# Editing an antibody Fv against a Geobacillus YozE family protein

Target, a YozE family protein from Geobacillus: MARSFYRYLLRFRHGCEEDPIVRFANGAYDDHSFPKGSADYEELSGYLEVHSDYLESMVLFDELWEQFLHEA

Starting Fv, numbered sequentially along each chain: VH: QVQLQQSGPGLVKPSQTLSLTCGISGDSVSNTDFEWNWLRQSPSRGLEWLGRTLYYDGWLNDYAVSMKSRITINPDTSRNQFSLQLNSVTPEDTAVYYCARHLLGSSLLLSDEKFVWGRGTLVTVSS VL: QSVLTQPPSASGTPGQRVTISCSGSSSNIGRFGVNWYQQVPGKPPKLLIYYNSKRPSGVSDRFSGSKSGTSASLAISGLQSEDEADYYCEALDSISVSWVFGGGTKLTVL

Predicted starting complex, target first:
């Protein structure tokens, strides 16, 4: 399967809703409009700036994005 | 009730491939609420996560970094099972191998079945 | 070497309270819930605590869990001889995207 940030994010759905990574992952999972096939930072960051209900901060997204790139 | 039944040989020669199978009753390997894991346990290294398979709009497989070059996990929906293959084994791969089901997210399941483990299979790597 | 650090052993007498620590990092215990398992010889691990402090049904309220920062703790009150077992902590790690474990603590009931 081609790499996508969404599929990377799905792995973090484990845990309690108090955890912002878990809330982000579950929020994206429930978001029918999420760009599920994307591996493009500008597309994802632009989307999330508008749809930030389930994302605590863009800093959290940037941290996960760096981990996603690092994981090859 | 979910149960995991492991099978496979308990003795493997060095440099060969270790192969194990985990059969599932009471759930489907394609259930999107869960991931399906292989783990192992040895006295020298304790519990180690080896990798996972899960289904969400296609199959996803993730492997521990230390194992990526040697490991394959395959789901089989027709037999409702998932398998482990570990290539090029050495005596350091001797361990009890477990399959397990782990709940994704904070799910509506309130039962003890959030984290279910198989009974374990001792695999000895020896000539 | 285990990713999470536990003391290799702990002990207590019947009726006492014992705690078992689990030390991790910001990428695991600092971000995700901690699970605790009890393992008796010859059996697979049994879930005692999930998501830091929650108990599955059927697990005695003598078992409790907590987390502070990058460390977690399992407490066993009213210690009983049946509590003699190995105890493991587990968490997801955001860097490796894998489940990581403590090295286990052998609890002896004196």
């Amino acid at each position: 399967m081609a790499r996508s940030f969404y599929r990377y994010l799905l792995r973090f759905r484990h845990g309690c809703e108090e955890d912002p990574i878990v809330r982000f992952a579950n929020g994206a999972y429930d978001d029918h409009s999420f760009p599920k096939g994307s591996a493009d930072y500008e597309e994802l960051s632009g989307y999330l700036e508008v749809h930030s209900d389930y994302l605590e901060s863009m800093v959290l997204f940037d941290e996960l994005w760096e981990q996603f790139l690092h994981e090859a | 009730q979910v149960q995991l039944q492991q099978s496979g040989p308990g003795l493997v020669k060095p440099s060969q491939t270790l192969s194990l199978t985990c059969g599932i009753s009471g759930d489907s390997v394609s259930n999107t609420d869960f991931e399906w894991n292989w783990l192992r346990q040895s006295p020298s290294r304790g519990l180690e996560w080896l990798g996972r398979t899960l289904y969400y709009d296609g199959w996803l497989n993730d492997y521990a970094v230390s194992m990526k070059s040697r490991i394959t996990i395959n789901p089989d929906t027709s037999r409702n099972q998932f398998s482990l293959q570990l290539n090029s084994v050495t005596p350091e791969d001797t361990a009890v191998y477990y399959c397990a089901r782990h709940l994704l997210g904070s799910s509506l399941l309130l039962s003890d079945e959030k984290f279910v483990w198989g009974r374990g299979t001792l695999v000895t790597v020896s000539s | 070497q285990s990713v999470l650090t536990q003391p290799p052993s702990a002990s207590g007498t019947p009726g006492q309270r014992v705690t078992i620590s689990c030390s991790g990092s910001s990428s695991n215990i600092g971000r995700f819930g901690v699970n605790w398992y009890q393992q008796v010889p010859g059996k697979p691990p049994k879930l005692l605590i999930y998501y830091n402090s929650k108990r599955p049904s059927g697990v005695s309220d003598r078992f409790s869990g907590s987390k502070s920062g990058t460390s977690a703790s399992l407490a066993i009150s009213g210690l009983q001889s049946e509590d003699e077992a190995d105890y493991y902590c587990e968490a997801l790690d955001s860097i490796s995207v894998s489940w990581v474990f403590g090295g286990g603590t052998k609890l002896t009931v004196l």

All structures and binding changes here were computed, not measured.

## H:S106K + L:R31N + L:F32Y

The starting Fv was the first reference (H: and L: mark its heavy and light chains; target residues have no prefix). H:S106 hydrogen-bonded to E17, L:R31 lay against I21 and formed a salt bridge with E63, and L:F32 contacted F12 and I21.

Once these edits were made, the predicted interaction was undermined. The variant could not be placed reliably on the target, leaving the cause open.

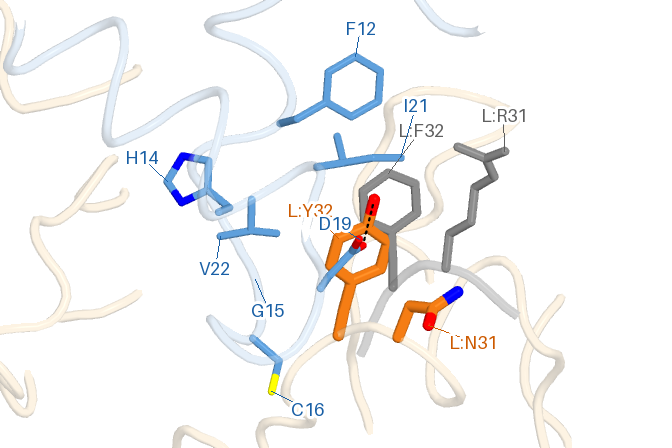
L:F32Y and L:R31N near F12, D19 and I21, with old side chains gray, new ones orange and target residues blue. Throughout, dashed lines are the polar contacts of just the one model drawn; a bond that most other predictions lack is treated as absent in the text.

## H:R52H + H:D57E + L:R31N

H:R52 sat close to the similarly charged R11, H:D57 made a backbone hydrogen bond with R7, and L:R31 paired with E63.

With this variant, the Fv was predicted to bind more loosely. Its position was uncertain, and any relief of charge repulsion near R11 brought no net benefit.

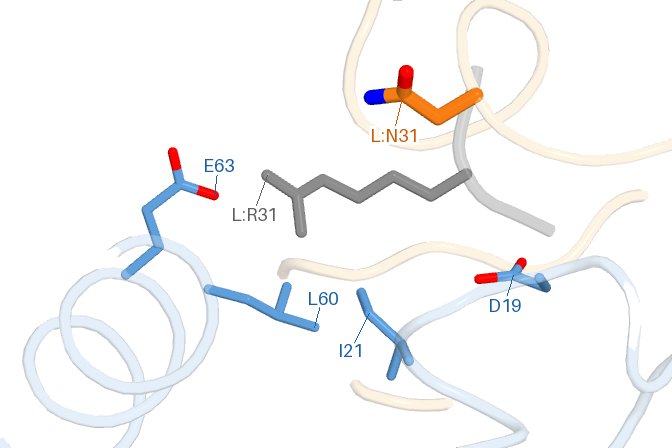
L:R31N laid onto the reference pose, near the target's D19, I21 and E63.

## H:Y56L + L:R31Q + L:S94N

H:Y56, in CDR-H2, hydrogen-bonded to Y6 and rested against Y6, L10 and Y29. L:S94, in CDR-L3, touched F12 and hydrogen-bonded to Q67, while L:R31 contacted I21 and E63.

Predicted binding went down, and no dependable pose emerged. Leucine lacks tyrosine's ring and hydroxyl, but its effect could not be separated from the others.

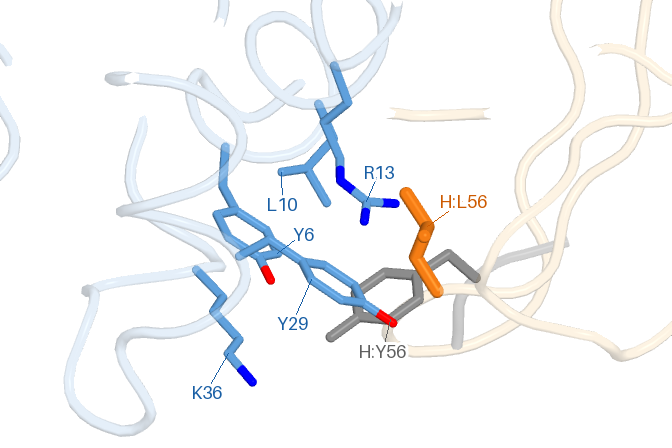
H:Y56L beside Y6, L10 and Y29.

## H:G58A + L:Y51V + L:D93A

H:G58 had no persistent target contact, L:Y51 covered G15 and C16 in a target loop, and L:D93 grazed F12.

Computed affinity stood below that of the reference, with the pose unresolved. Valine may have been too short to cover the loop as tyrosine had.

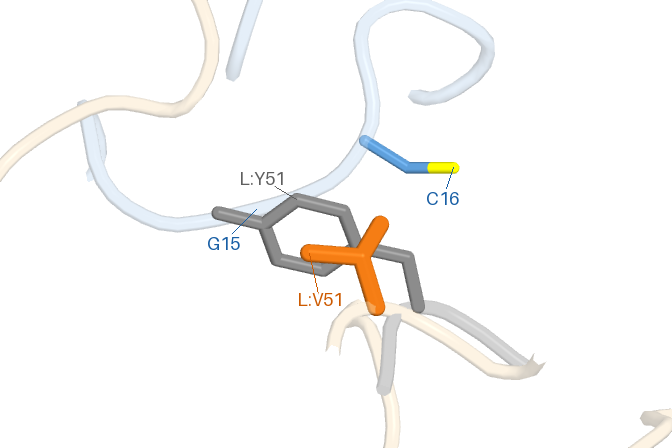
L:Y51V beside G15 and C16.

## L:F32Y + L:Y51R

These edits replaced two aromatic residues: L:F32, against F12 and I21, and L:Y51, against G15 and C16.

The prediction was that the pair weakened binding, and the complex was poorly defined. A hydroxyl or a charge may have been costly on these largely nonpolar surfaces.

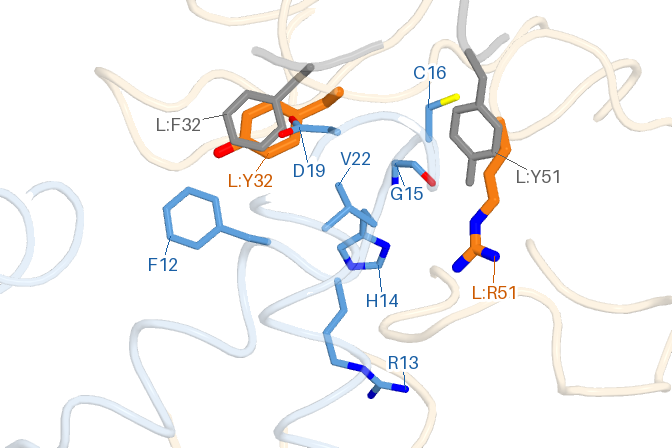
L:F32Y and L:Y51R near F12, G15 and C16.

## H:R52K + H:Y56P + L:R31N

The edited residues had faced R11 (H:R52), the Y6, L10 and Y29 patch (H:Y56), and I21 and E63 (L:R31).

Once the edits were made, the modelled interaction was roughly preserved, and the reference stayed. H:K52 brushed R11 and H14, H:P56 lay against L10 with a backbone hydrogen bond to Y29, and L:N31 retained I21. L:L92 reached H14, while H:L103 lost its backbone bond there. Apparently neither the tyrosine ring nor the E63 salt bridge was indispensable.

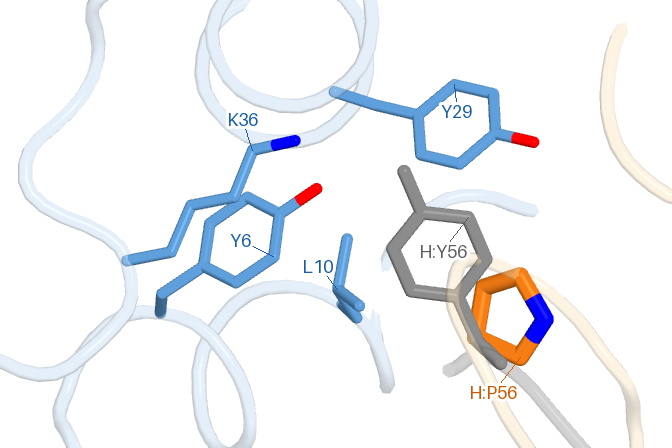
H:Y56P beside Y6, L10 and Y29.

## H:L60I + L:R31A + L:V97I

H:L60 rested on R7, L:R31 contacted I21 and E63, and L:V97 sat against the helical residues Y8, R11 and F12.

The Fv was now predicted to bind more tightly, and this variant became the reference. H:I60 touched both R7 and R11, and L:I97 added E71 to valine's contacts. L:A31 only skimmed D19 and I21, but L:F32 reached V22 and L:K67 formed a salt bridge with D19. Broader packing plausibly helped offset the lost E63 pairing, although no edit was isolated.

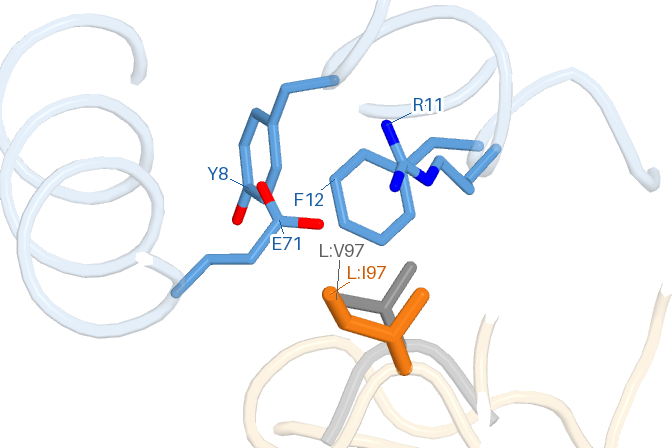
L:V97I among Y8, R11, F12 and E71.

## H:R52K + H:G58K + L:S94N

In the new reference, H:R52 and H:G58 lightly touched R11 and R7, respectively, and L:S94 lay against F12.

Predicted binding dropped sharply, and no trustworthy pose remained. H:R52K had been tolerated in another combination, so suspicion fell more on a new positive charge near R7 or a polar amide beside F12.

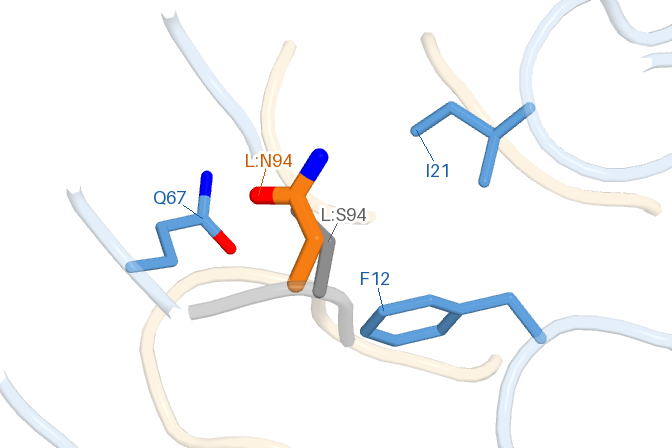
L:S94N laid onto the reference pose, near F12, I21 and Q67.

## H:Y56R + H:L104V + L:Y51F

H:Y56 contacted Y6, L10 and Y29, with hydrogen bonds to Y6 and, through backbone, R7. H:L104, in CDR-H3, leaned on R13 and H14, and L:Y51 on H14 and G15.

Computed affinity fell far below that of the reference, without a reliable placement. Arginine may have suited the arginine-bearing helix poorly, though either loop contact could also have suffered.

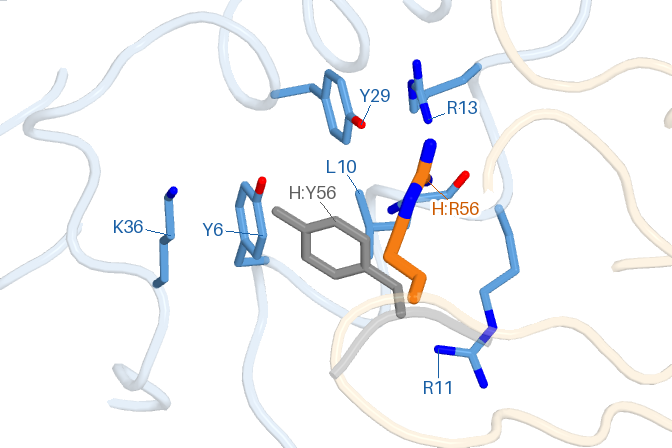
H:Y56R laid onto the reference pose, near Y6, L10, R11 and Y29.

## H:I60S + L:N52G

H:I60 lay along R7 and R11, whereas L:N52 only brushed C16.

These edits were predicted to weaken binding. H:S60 hydrogen-bonded to R7, and L:G52 made no lasting contact. H:L54 gained contact with R11, and H:D62 was no longer near the like-charged E71. Arginine has a hydrocarbon stem, and these gains probably did not repay the loss of isoleucine's packing.

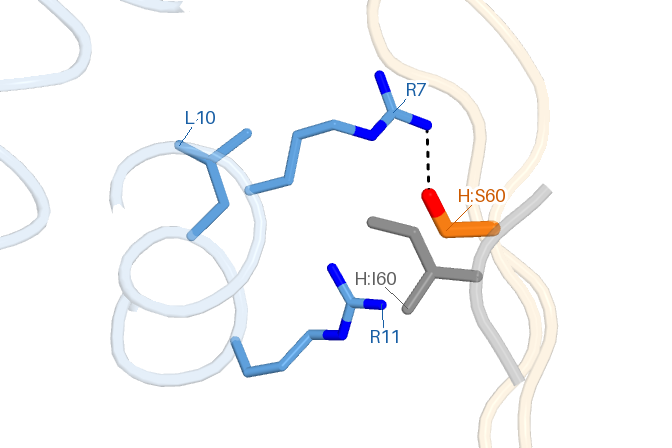
H:I60S beside R7, L10 and R11.

## H:D57N + H:G58R + H:I60S

All three residues had faced R7: H:D57 through a backbone hydrogen bond, H:G58 glancingly, and H:I60 through packing that extended to R11.

With the edits in place, the predicted interaction stayed about as strong, and the reference was retained. However, the Fv adopted a different pose, with H:N57 and H:R58 grazing E49 and H:S60 making no stable contact. The result therefore said little about these side chains at the original site.

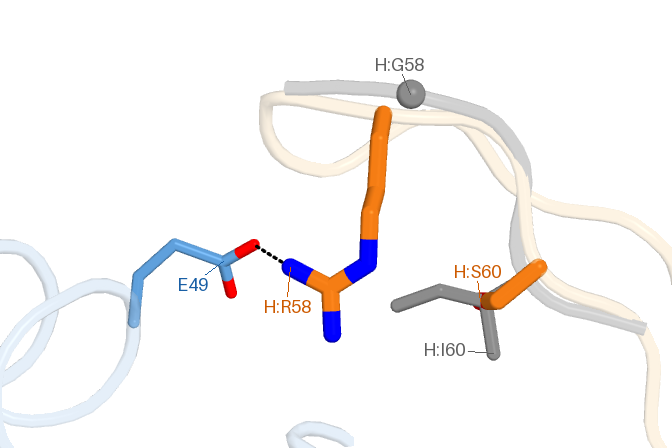
H:I60S and H:G58R near E49, with the reference Fv laid onto the new pose.

## H:L103E + L:S94D + L:I97Q

H:L103 made a backbone hydrogen bond with H14, L:S94 touched F12, and L:I97 contacted Y8, R11, F12 and E71.

This variant was predicted to bind much more loosely and had no well-defined pose. Charged and polar groups around F12 would be costly to strip of water, a plausible contributor.

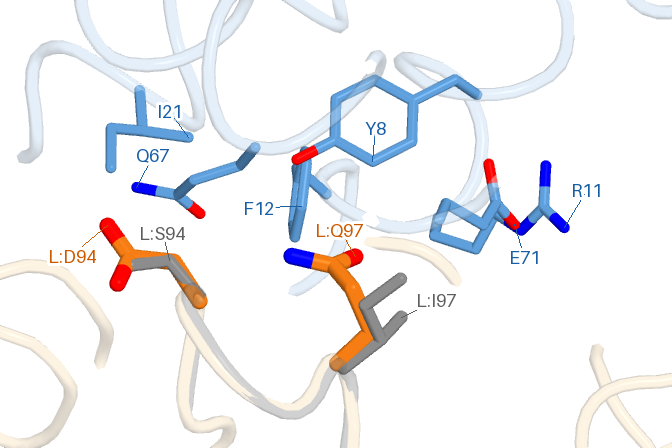
L:I97Q and L:S94D laid onto the reference pose, near Y8, R11, F12 and Q67.

## H:L104F + L:S94N

H:L104 rested against R13 and H14, and L:S94 against F12.

Modelled binding went down steeply, leaving the placement uncertain. L:S94N had now appeared repeatedly in weaker predictions, but never alone, and crowding by the larger H:F104 was also possible.

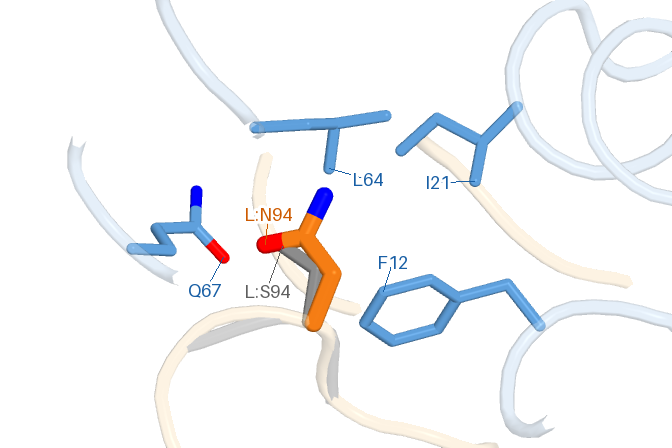
L:S94N laid onto the reference pose, near F12, I21, L64 and Q67.

## H:Y56H + L:S94F + L:S96T

H:Y56 occupied the Y6, L10 and Y29 patch and bonded to R7, L:S94 touched F12, and L:S96 had no regular target contact.

Predicted affinity stood above that of the reference, and all three edits were carried forward. H:H56 kept the hydrogen bonds with Y6 and R7 and the packing with L10 and Y29. L:F94 spread across F12, I21, L64 and Q67, while L:T96 remained uninvolved. The likeliest explanation was that phenylalanine filled a largely hydrophobic patch that serine had left open, though it was not tested alone.

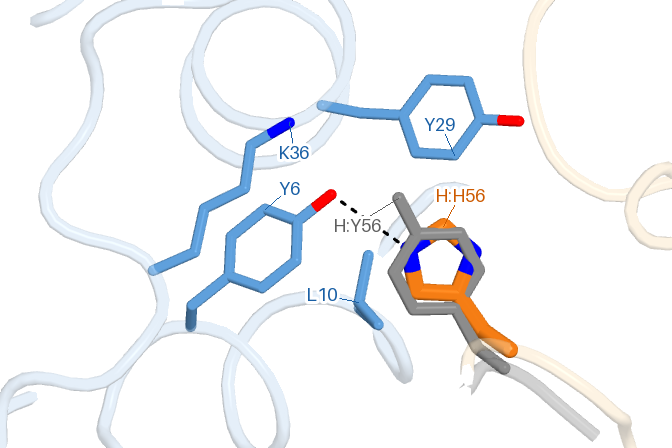
H:Y56H beside Y6, L10 and Y29.

## H:G58S + L:G33A

H:G58 made only slight contact with R7, and L:G33, in CDR-L1, formed a backbone hydrogen bond with D19.

The pair was predicted to strengthen binding and became the reference. H:S58 hydrogen-bonded to R7, and L:A33 kept the D19 bond while adding contact with C16. L:L92 gained contact with H14 as H:E35 lost it, and the bonds from H:H56 to Y6 and H:D57 to R7 disappeared. Small side chains probably added useful contacts without crowding.

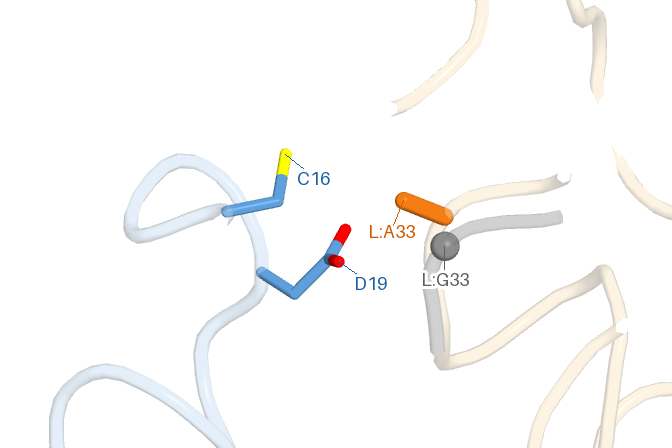
L:G33A beside C16 and D19.

## H:I60S + H:S106A

H:I60 lay against R7 and R11, and H:S106 against E17.

Once these edits were made, the computed interaction was severely undermined. H:S60 merely grazed R11, whereas H:A106 still touched E17. H:H56 regained its Y6 bond, and L:F94 made contact with L64. Lost isoleucine packing again seemed the likelier cause in this pose, although removing the hydroxyl near E17 may have contributed.

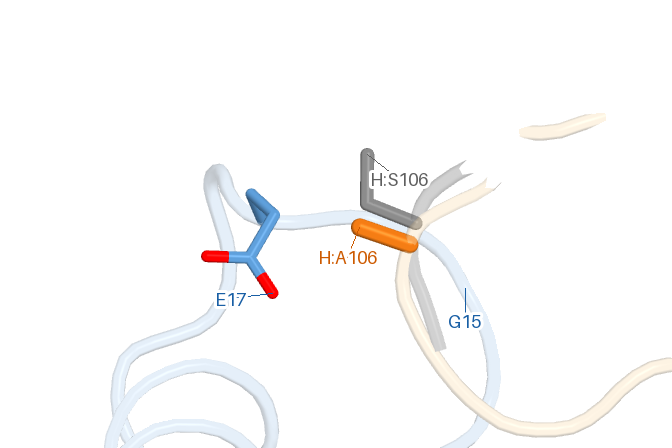
H:S106A beside G15 and E17.

## H:H56D + H:K114L + H:F115Y

H:H56 contacted L10 and Y29 and made a backbone hydrogen bond with R7. Neither H:K114 nor H:F115, both in CDR-H3, consistently touched the target.

The Fv was predicted to bind far more loosely with these edits. H:D56 scarcely reached L10 and Y29, H:L114 stayed uninvolved, and H:Y115 brushed H14. H:L103 regained its backbone bond with H14, but H:S58 lost its R7 bond and H:I60 its R11 contact. H:R52 lost a hydrogen bond to the backbone of R11, leaving like charges close together. A short, charged aspartate probably covered the patch poorly and unsettled CDR-H2.

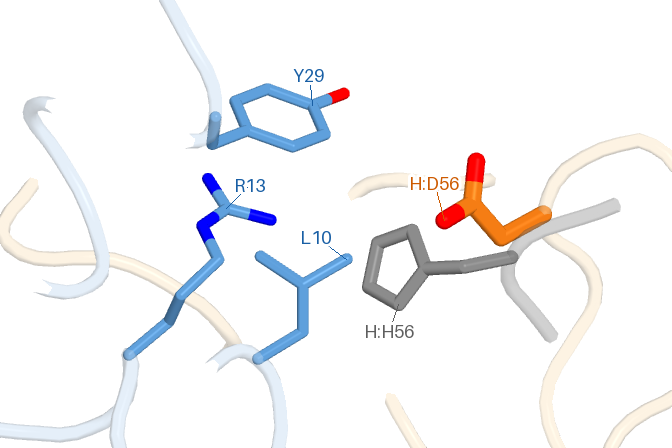
H:H56D beside L10, R13 and Y29.

## The final design and what the target wants

The best design carried H:Y56H + H:G58S + H:L60I + L:R31A + L:G33A + L:S94F + L:S96T + L:V97I. It was predicted to bind far better than the starting Fv, with a confidently modelled interface.

Final sequence: VH: QVQLQQSGPGLVKPSQTLSLTCGISGDSVSNTDFEWNWLRQSPSRGLEWLGRTLYHDSWINDYAVSMKSRITINPDTSRNQFSLQLNSVTPEDTAVYYCARHLLGSSLLLSDEKFVWGRGTLVTVSS VL: QSVLTQPPSASGTPGQRVTISCSGSSSNIGAFAVNWYQQVPGKPPKLLIYYNSKRPSGVSDRFSGSKSGTSASLAISGLQSEDEADYYCEALDFITISWVFGGGTKLTVL

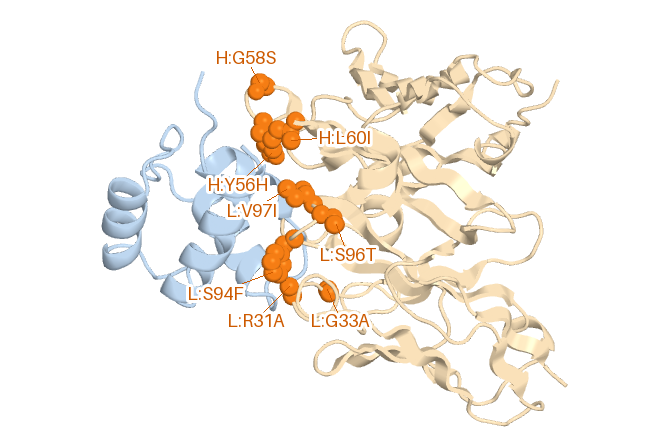
The final complex, with the target pale blue, the Fv pale orange and side chains that differ from the start as orange spheres.

The predictions favored hydrophobic coverage of F12 and its neighbors, with phenylalanine at L:32 and L:94 and isoleucine at L:97. Along the R7 to R11 helix, they favored isoleucine at H:60 against the arginines, a small hydrogen-bonding serine at H:58, and a compact ring such as histidine at H:56 against L10 and Y29. H:R52 bonded to the backbone of R11, and the framework residue H:D62 paired with its charge.

The loop from R13 to D19 was held by H:L104 at R13, L:L92 and L:W99 at H14, L:Y51 at G15 and C16, H:S106 at E17, and the small L:A33 at C16 and D19. The salt bridge from L:31 to E63 appeared dispensable.

Choices to avoid, on these predictions, were added polarity or charge around F12, charged residues at H:56, serine at H:60 in this pose, and replacement of L:Y51 or H:L104. Because every variant combined edits, these preferences remained inferences about individual positions.